Designing a minibinder against Peptococcus isopentenyldiphosphate isomerase

The target is isopentenyldiphosphate isomerase from Peptococcus.

Target sequence: MELWELLDAAGSPTGELHRRGDALPQGRYHAIIGVWTLHRQLKRVLITRRAPEKIICPNRWENTGGSVIAGETAPQAAARELREETGLHSTPGDLIQVATIQNGQVFANCFINYTAQPPDSIVLQAEETVDYRWVSLAEIDAIIAAGHFAEPEIIQYRTCRPFLAQALQDL

Starting binder: SEKKKKILEILREAIDLAKAGGLASKKFFDLVDEILDAAKKKDVKKMIEKLNQLLSYARKNGVNVDVIFGRQR

Computed backbone of the complex, before any changes:
Amino acid sequence: MELWELLDAAGSPTGELHRRGDALPQGRYHAIIGVWTLHRQLKRVLITRRAPEKIICPNRWENTGGSVIAGETAPQAAARELREETGLHSTPGDLIQVATIQNGQVFANCFINYTAQPPDSIVLQAEETVDYRWVSLAEIDAIIAAGHFAEPEIIQYRTCRPFLAQALQDL
Amino acid sequence: SEKKKKILEILREAIDLAKAGGLASKKFFDLVDEILDAAKKKDVKKMIEKLNQLLSYARKNGVNVDVIFGRQR
Repeated sequence: MELWELLDAAGSPTGELHRRGDALPQGRYHAIIGVWTLHRQLKRVLITRRAPEKIICPNRWENTGGSVIAGETAPQAAARELREETGLHSTPGDLIQVATIQNGQVFANCFINYTAQPPDSIVLQAEETVDYRWVSLAEIDAIIAAGHFAEPEIIQYRTCRPFLAQALQDL
Repeated sequence: SEKKKKILEILREAIDLAKAGGLASKKFFDLVDEILDAAKKKDVKKMIEKLNQLLSYARKNGVNVDVIFGRQR
């Protein structure tokens, strides 16, 4: 059973634990994370494709993400999701938060991750993810235009894109 | 089936969020009806297709469905 620590409207912890799957109380918020991994040598961004068996956004491309669970910080959740979804190793302190997006009762914490691990070292989460690619921002733009990117991640991408562009230029 | 039950659970949550957000459009309820019709026909693929269309429509109309998207990552 996964538990979330609920936030108030300012994004501050309330100390209130919430069972995943239950409706969020009015005036309470849930934290999620999204991670954009940049490869230092390729100068490209990691995207993964959701399995066709997924209920939400089947077959669509996305970044790494998930919920912040009770007892962890947003950077810890991001590092955990990177390990689980991609096999990439990251230290929470090395993740660079570039945005927080509030949409309704959700706070999305958006991070950049840098990796020098071999580009073919990605280990996909069985039954969840069926593919990965290292892509340019122009390629992400084209995937979005073709309708193949997961819709909730499009707004996150657009918010993060200036930061991604600068980070890629600085490599 | 387990997947059918999960889809209907998500649909119920989406309806509750739409009510809270004040969405009462014909388009929204037509999509609900299509999902329920697909369920009667045991067409899980159609249920998924229409559920994703419903969530996208609700989001574009100001309904806070991102908690659903976040839970299903």

All structures and effects on binding here are computed, so take them as plausible estimates rather than measurements.

1. Here's what N64D/R71I does to the starting binder: it raises predicted affinity. In binder helix 4, Ile71 keeps the arginine's contacts with target Trp4 and Gly21 and its backbone hydrogen bond to Arg20, but stops lying against that residue. Removing a positive side chain from beside a target arginine may help. Binder Asp64, in a loop, only grazes target Gly104, where the asparagine rested. Both changes enter the baseline, their separate effects unresolved.

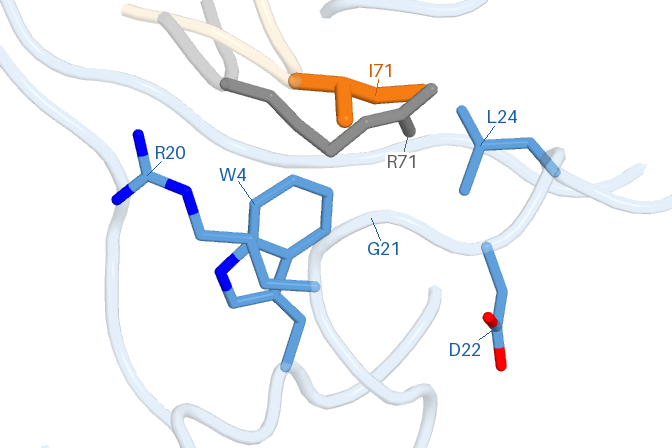
R71I near target Trp4, Arg20 and Gly21, with the old side chain gray, the new one orange and target residues blue. Throughout, dashed lines are the polar contacts of just the one model drawn; some don't hold up in repeat predictions, and the text doesn't count them.

2. If I had to sum up the prediction for G70K in a word, it'd be worse. Where glycine hardly reached the target, the lysine meets target Ile32 and Val106 and forms a salt bridge with Glu153. Burying a charge beside hydrophobic residues may cost more than the bridge repays, and binder Arg73 also ends up near the like-charged target Arg50. The baseline stands.

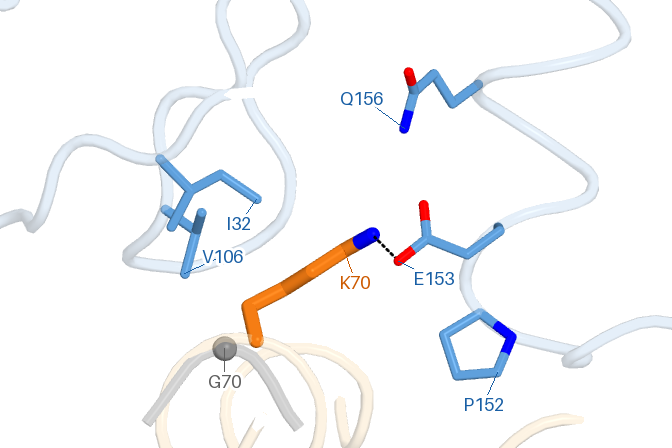
G70K with target Ile32, Val106 and Glu153.

3. Compared with the baseline, I7L/R73Y produces far looser predicted binding. Binder Ile7 lay against target Ile55, while the terminal Arg73 formed salt bridges with target Glu62 and Glu153. The new design cannot be placed reliably and is dropped. I suspect the lost charge pairing, but cannot exclude the leucine.

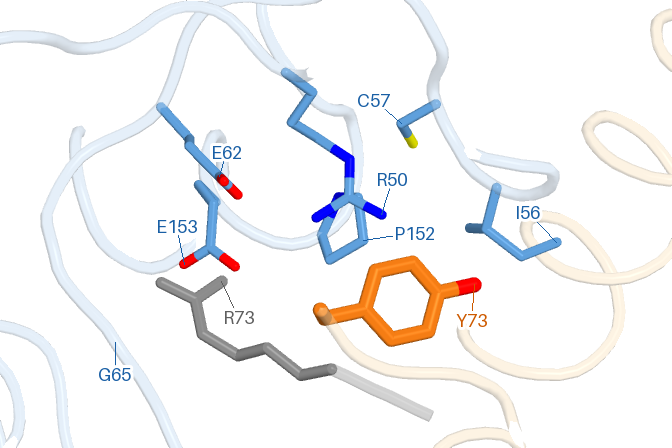
R73Y with target Arg50, Glu62 and Glu153.

4. After V67T, the modelled affinity is higher. The valine in helix 4 only skimmed target Leu24, Gln105 and Val106. Threonine is similar in size but has a hydroxyl, and it hydrogen-bonds to the Gln105 backbone. That apparently outweighs losses elsewhere, including the hydrogen bond from binder Asp66 to target Asn103. Thr67 joins the baseline.

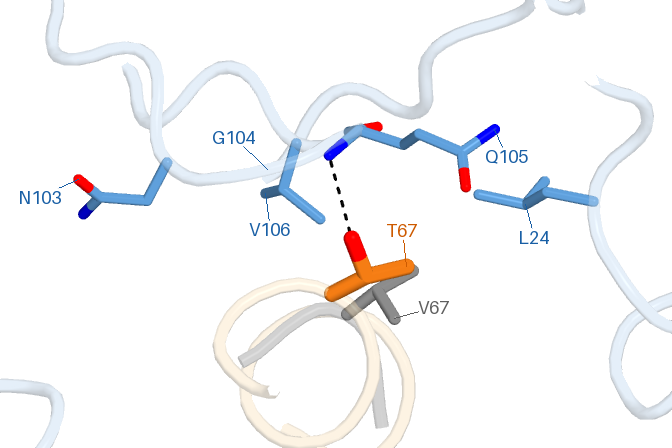
V67T beside target Leu24, Gln105 and Val106.

5. With K3V/L55M, the predicted association deteriorates sharply. Binder Lys3 hydrogen-bonded to the backbone of target Glu53 and leaned on Ile55, while binder Leu55 just reached target Ile56. A valine side chain cannot make that bond, but without a dependable model of the complex I cannot divide the blame. Neither change is kept.

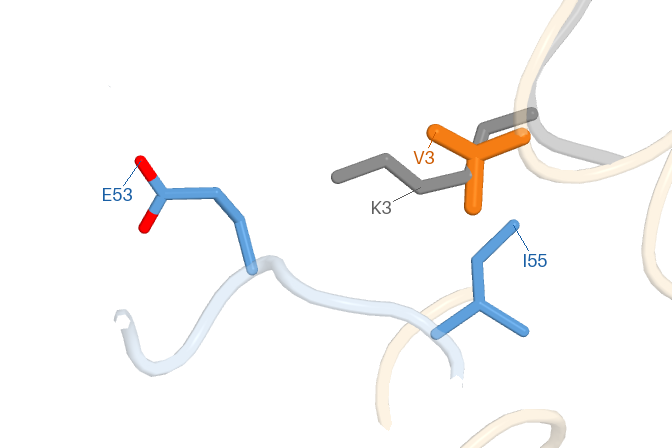
K3V laid onto the earlier design's pose, near target Glu53 and Ile55.

6. Here's what L17Y does: it greatly lowers predicted affinity. Leu17, in binder helix 1, had no consistent contact with the target, and the variant has no trustworthy placement, so contacts do not explain the loss. Perhaps the larger ring disturbs the binder's own fold. Leucine stays.

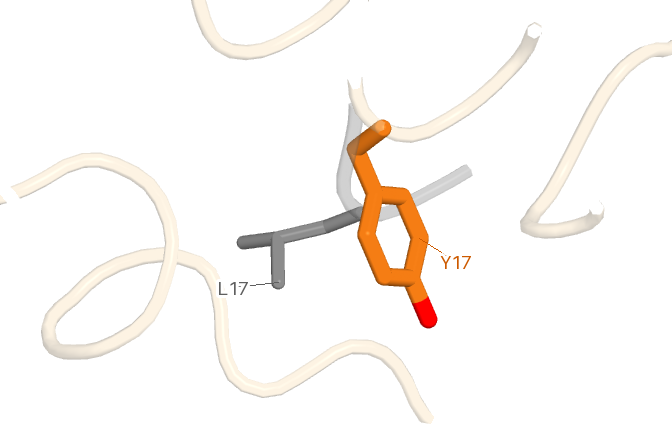
L17Y, with no target residue close enough to draw.

7. In a word, the prediction for A58G/G70Y is better. Tyr70 lies against target Ile32, Val106 and Glu153, hydrogen-bonding to Glu153 and the Pro152 backbone, where glycine offered almost nothing. An uncharged ring with a polar tip plausibly suits this mixed surface better than lysine did. Binder Ile10 and Leu55 also settle against target Ile56, although binder Arg73 loses its hydrogen bonding to target Asn63. Position 58 stays off the interface but could act indirectly, so the credit belongs to the pair, which becomes part of the baseline.

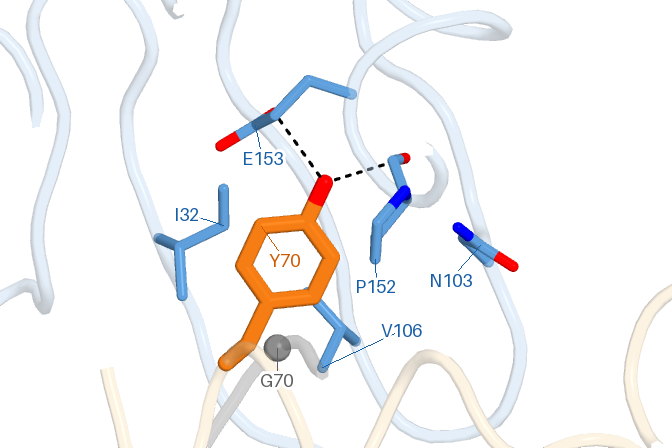
G70Y among target Ile32, Val106, Pro152 and Glu153.

8. Against the new baseline, L51R/R59Y gives far looser computed binding. In helix 3, Arg59 rested on target Glu151 and Pro152 and made a salt bridge with the glutamate, which tyrosine cannot do. Binder Leu51 scarcely met target Ile55 and may face inward, where a charge would be costly. Either could explain why no credible complex emerges, and both are discarded.

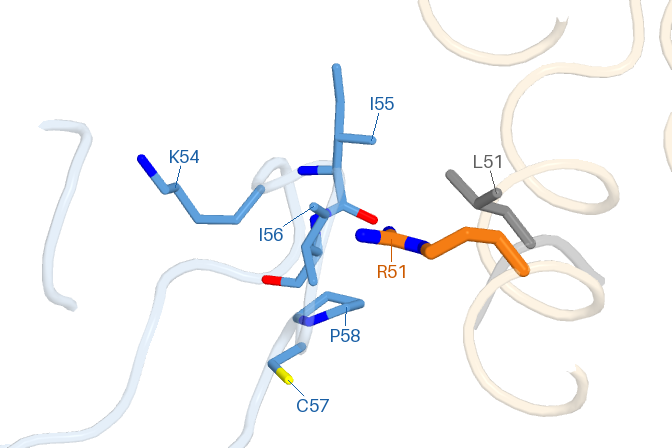
L51R laid onto the earlier design's pose, near target Ile55, Ile56 and Pro58.

9. After A20E, the expected affinity is about the same. Neither alanine nor glutamate engages the target from this helix 1 position, which presumably has room for a charge. Binder Asp64 settles against target Gly104 without evident benefit, and the baseline keeps Ala20.

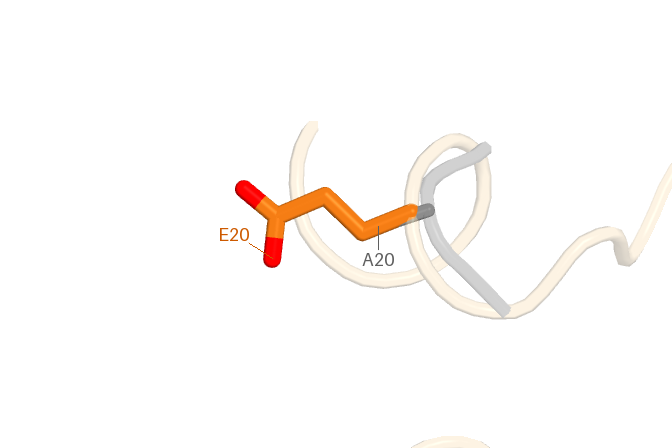
A20E, with no target residue near enough to show.

10. With D64N, the modelled association seems to hold. The restored asparagine sits against target Gly104, whereas aspartate only brushed that loop. This indifference suggests that R71I supplied the gain in design 1, though the background has since changed. Asp64 remains.

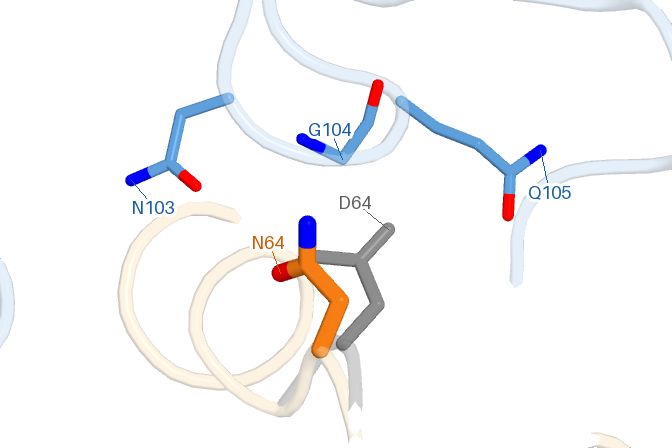
D64N beside target Asn103, Gly104 and Gln105.

11. What S56A/F69V does is lower predicted affinity, and by a lot. Alanine loses the serine's hydrogen bond to target Glu151. Binder Phe69 spanned target Arg50, Ile56, Cys57, Pro152 and Glu153, of which valine reaches only Ile56 and Pro152. Binder Ile10, Asn52 and Leu55 also lose their packing against target Ile56. An underfilled pocket and the missing bond may both matter, and the baseline is unchanged.

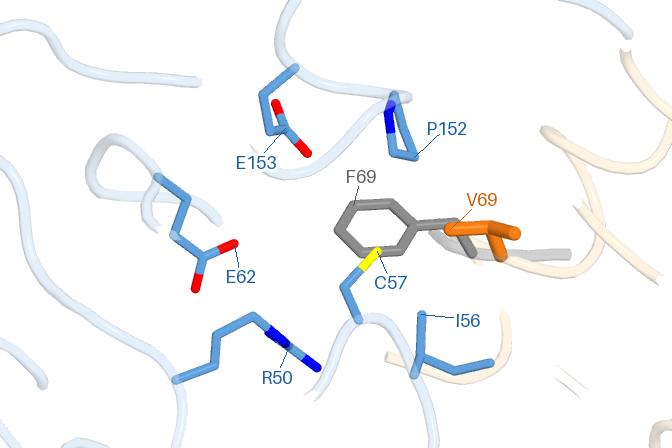
F69V among target Arg50, Ile56, Cys57, Pro152 and Glu153.

12. I'd sum up the prediction for I68Y/Y70M as much worse. The binder shifts, and Tyr68, replacing an isoleucine that hardly touched the target, takes over target Ile32 and Val106 and hydrogen-bonds to the Gln156 backbone. Met70 is left grazing target Ile56, without the former tyrosine's hydrogen bonds. Binder Asn52 and Leu55 lose packing too, so the new contacts seem to cost a better overall fit. Neither change is retained.

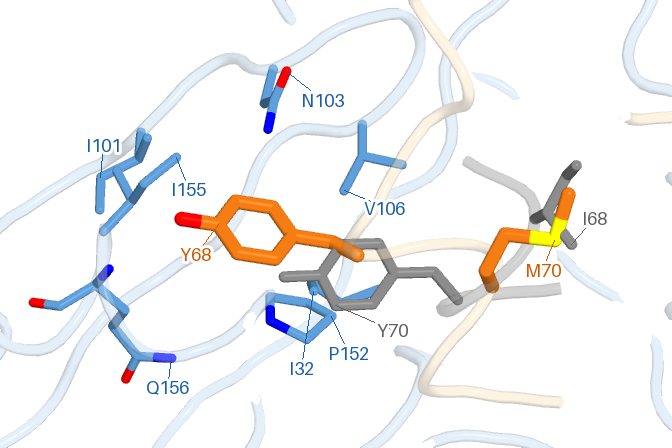
I68Y/Y70M with the old binder laid onto the new pose, near target Ile32, Val106 and Gln156.

13. Compared with the baseline, E13Q/D64L produces roughly equivalent predicted binding. Gln13 hydrogen-bonds to the backbone of target Gly21 and rests on Ala23, and binder Leu64 meets target Gly104, where both predecessors made only glancing contact. Binder Tyr70, however, loses its hydrogen bond to target Glu153, perhaps cancelling those gains. The baseline stands.

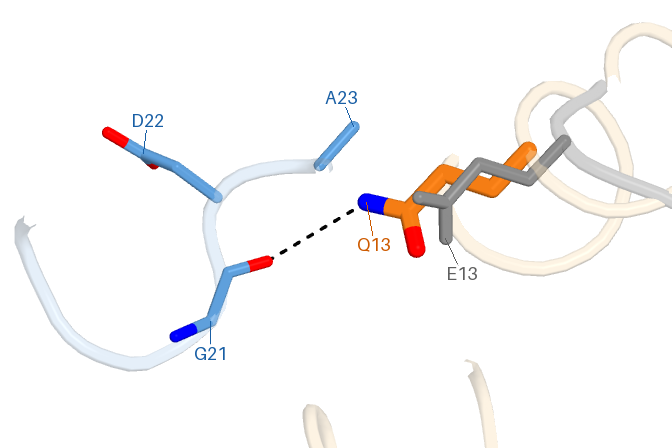
E13Q beside target Gly21, Asp22 and Ala23.

14. After N52S/D64E, the computed affinity is lower. From helix 3, Asn52 hydrogen-bonded to the backbone of target Ile55 and Cys57 while lying against Ile56. Serine seems too short for this and merely brushes target Pro58. Binder Glu64 contacts target Gly104. Since position 64 has been tolerant, the lost amide is the likelier cause. Both changes are dropped.

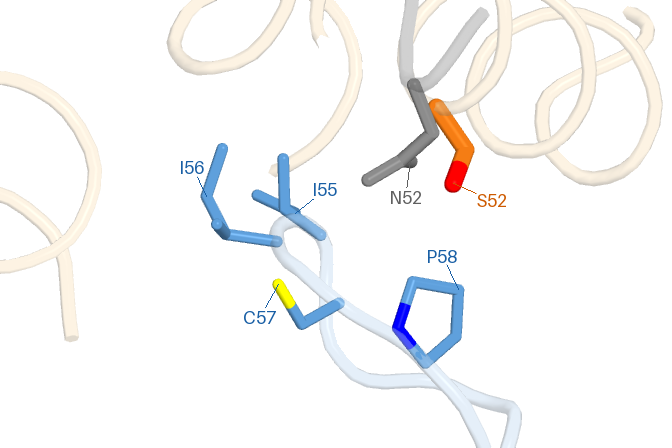
N52S with target Ile55, Ile56, Cys57 and Pro58.

15. With F69Y/Q72H, the predicted association seems to hold. Tyr69 keeps most of the phenylalanine's contacts and adds hydrogen bonds to target Glu62 and Glu153, but binder Arg73 loses its salt bridge to the latter. His72 rests on target Gly21, giving up the glutamine's hydrogen bond to that backbone and its contact with target Ile56. It looks like an even trade and is not carried forward.

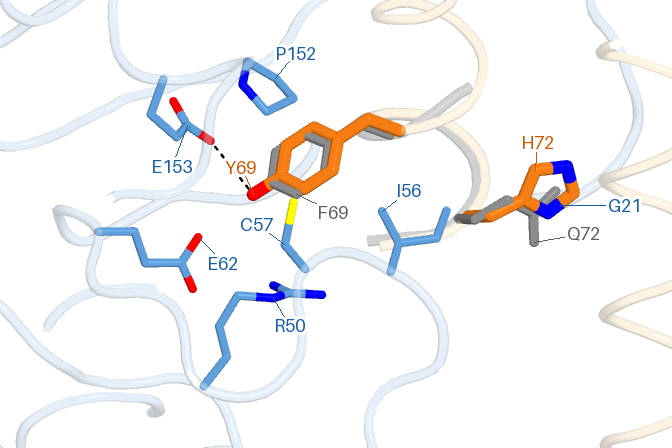
F69Y/Q72H with target Gly21, Ile56, Glu62 and Glu153.

16. Here's what K6Y does: it lowers the expected affinity. Lysine and tyrosine both lie against target Ile55 from helix 1, so the contacts offer no explanation. A flexible, charged side chain may simply suit this spot better than a rigid ring. Lys6 stays.

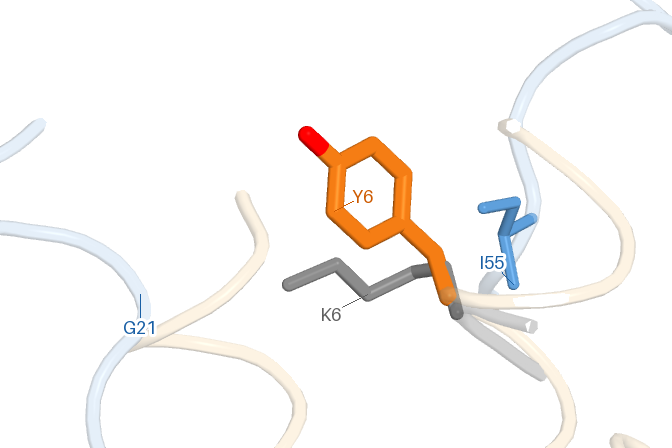
K6Y near target Gly21 and Ile55.

17. My word for the predicted effect of K3I/F69Y is worse. Ile3 still touches target Ile55 but loses the lysine's hydrogen bond to the Glu53 backbone, while binder Tyr69 again bonds to target Glu62 and Glu153. The tyrosine was tolerated in design 15, which points toward K3I, although neither change is tested alone. The baseline is retained.

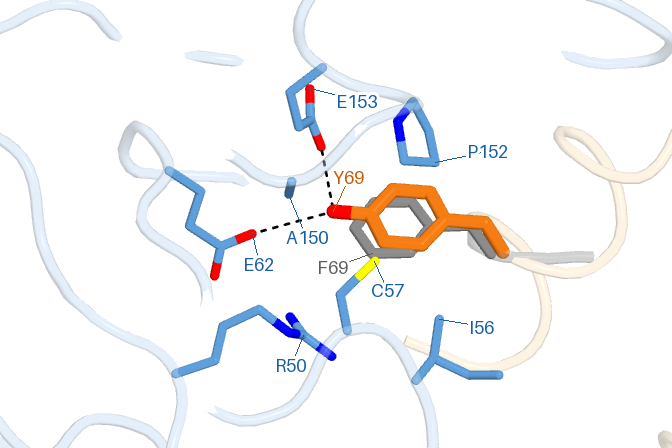
F69Y among target Ile56, Glu62, Pro152 and Glu153.

The best overall is design 7, which carries A58G/N64D/V67T/G70Y/R71I and is predicted to bind far better than the start.

Final binder: SEKKKKILEILREAIDLAKAGGLASKKFFDLVDEILDAAKKKDVKKMIEKLNQLLSYGRKNGVDVDTIFYIQR

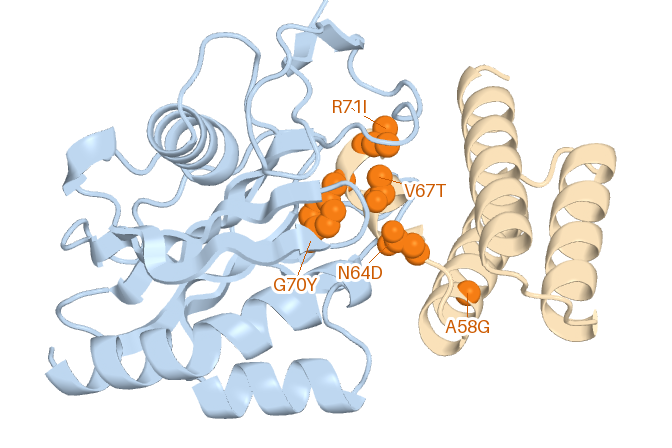
The final complex, with the target pale blue, the binder pale orange and side chains that differ from the start as orange spheres.

The predictions favor a binder whose helix 4 combines close packing with well-placed polar groups: threonine at 67 for the target Gln105 backbone, an aromatic ring at 69 between target Ile56 and Pro152, tyrosine at 70 across target Ile32, Val106 and Glu153, and a hydrophobic residue at 71 beside target Trp4. Just beyond it, Arg73 pairs with target Glu62 and Glu153.

They also favor keeping the grip on the target loop from Glu53 to Pro58, where binder Lys3 and Asn52 bond to the backbone and Lys6, Ile7, Ile10, Ile48 and Leu55 supply packing. Binder Ser56 and Arg59 hold target Glu151. Many of these preferences are inferred from paired changes.

Binder positions 20 and 64 appear forgiving. The predictions argue against lysine at 70, tyrosine at 6 or 17, a large residue at 68 in place of the ring at 70, and shortening or neutralizing the anchoring side chains. New contacts seem to bring little when they displace good ones already there.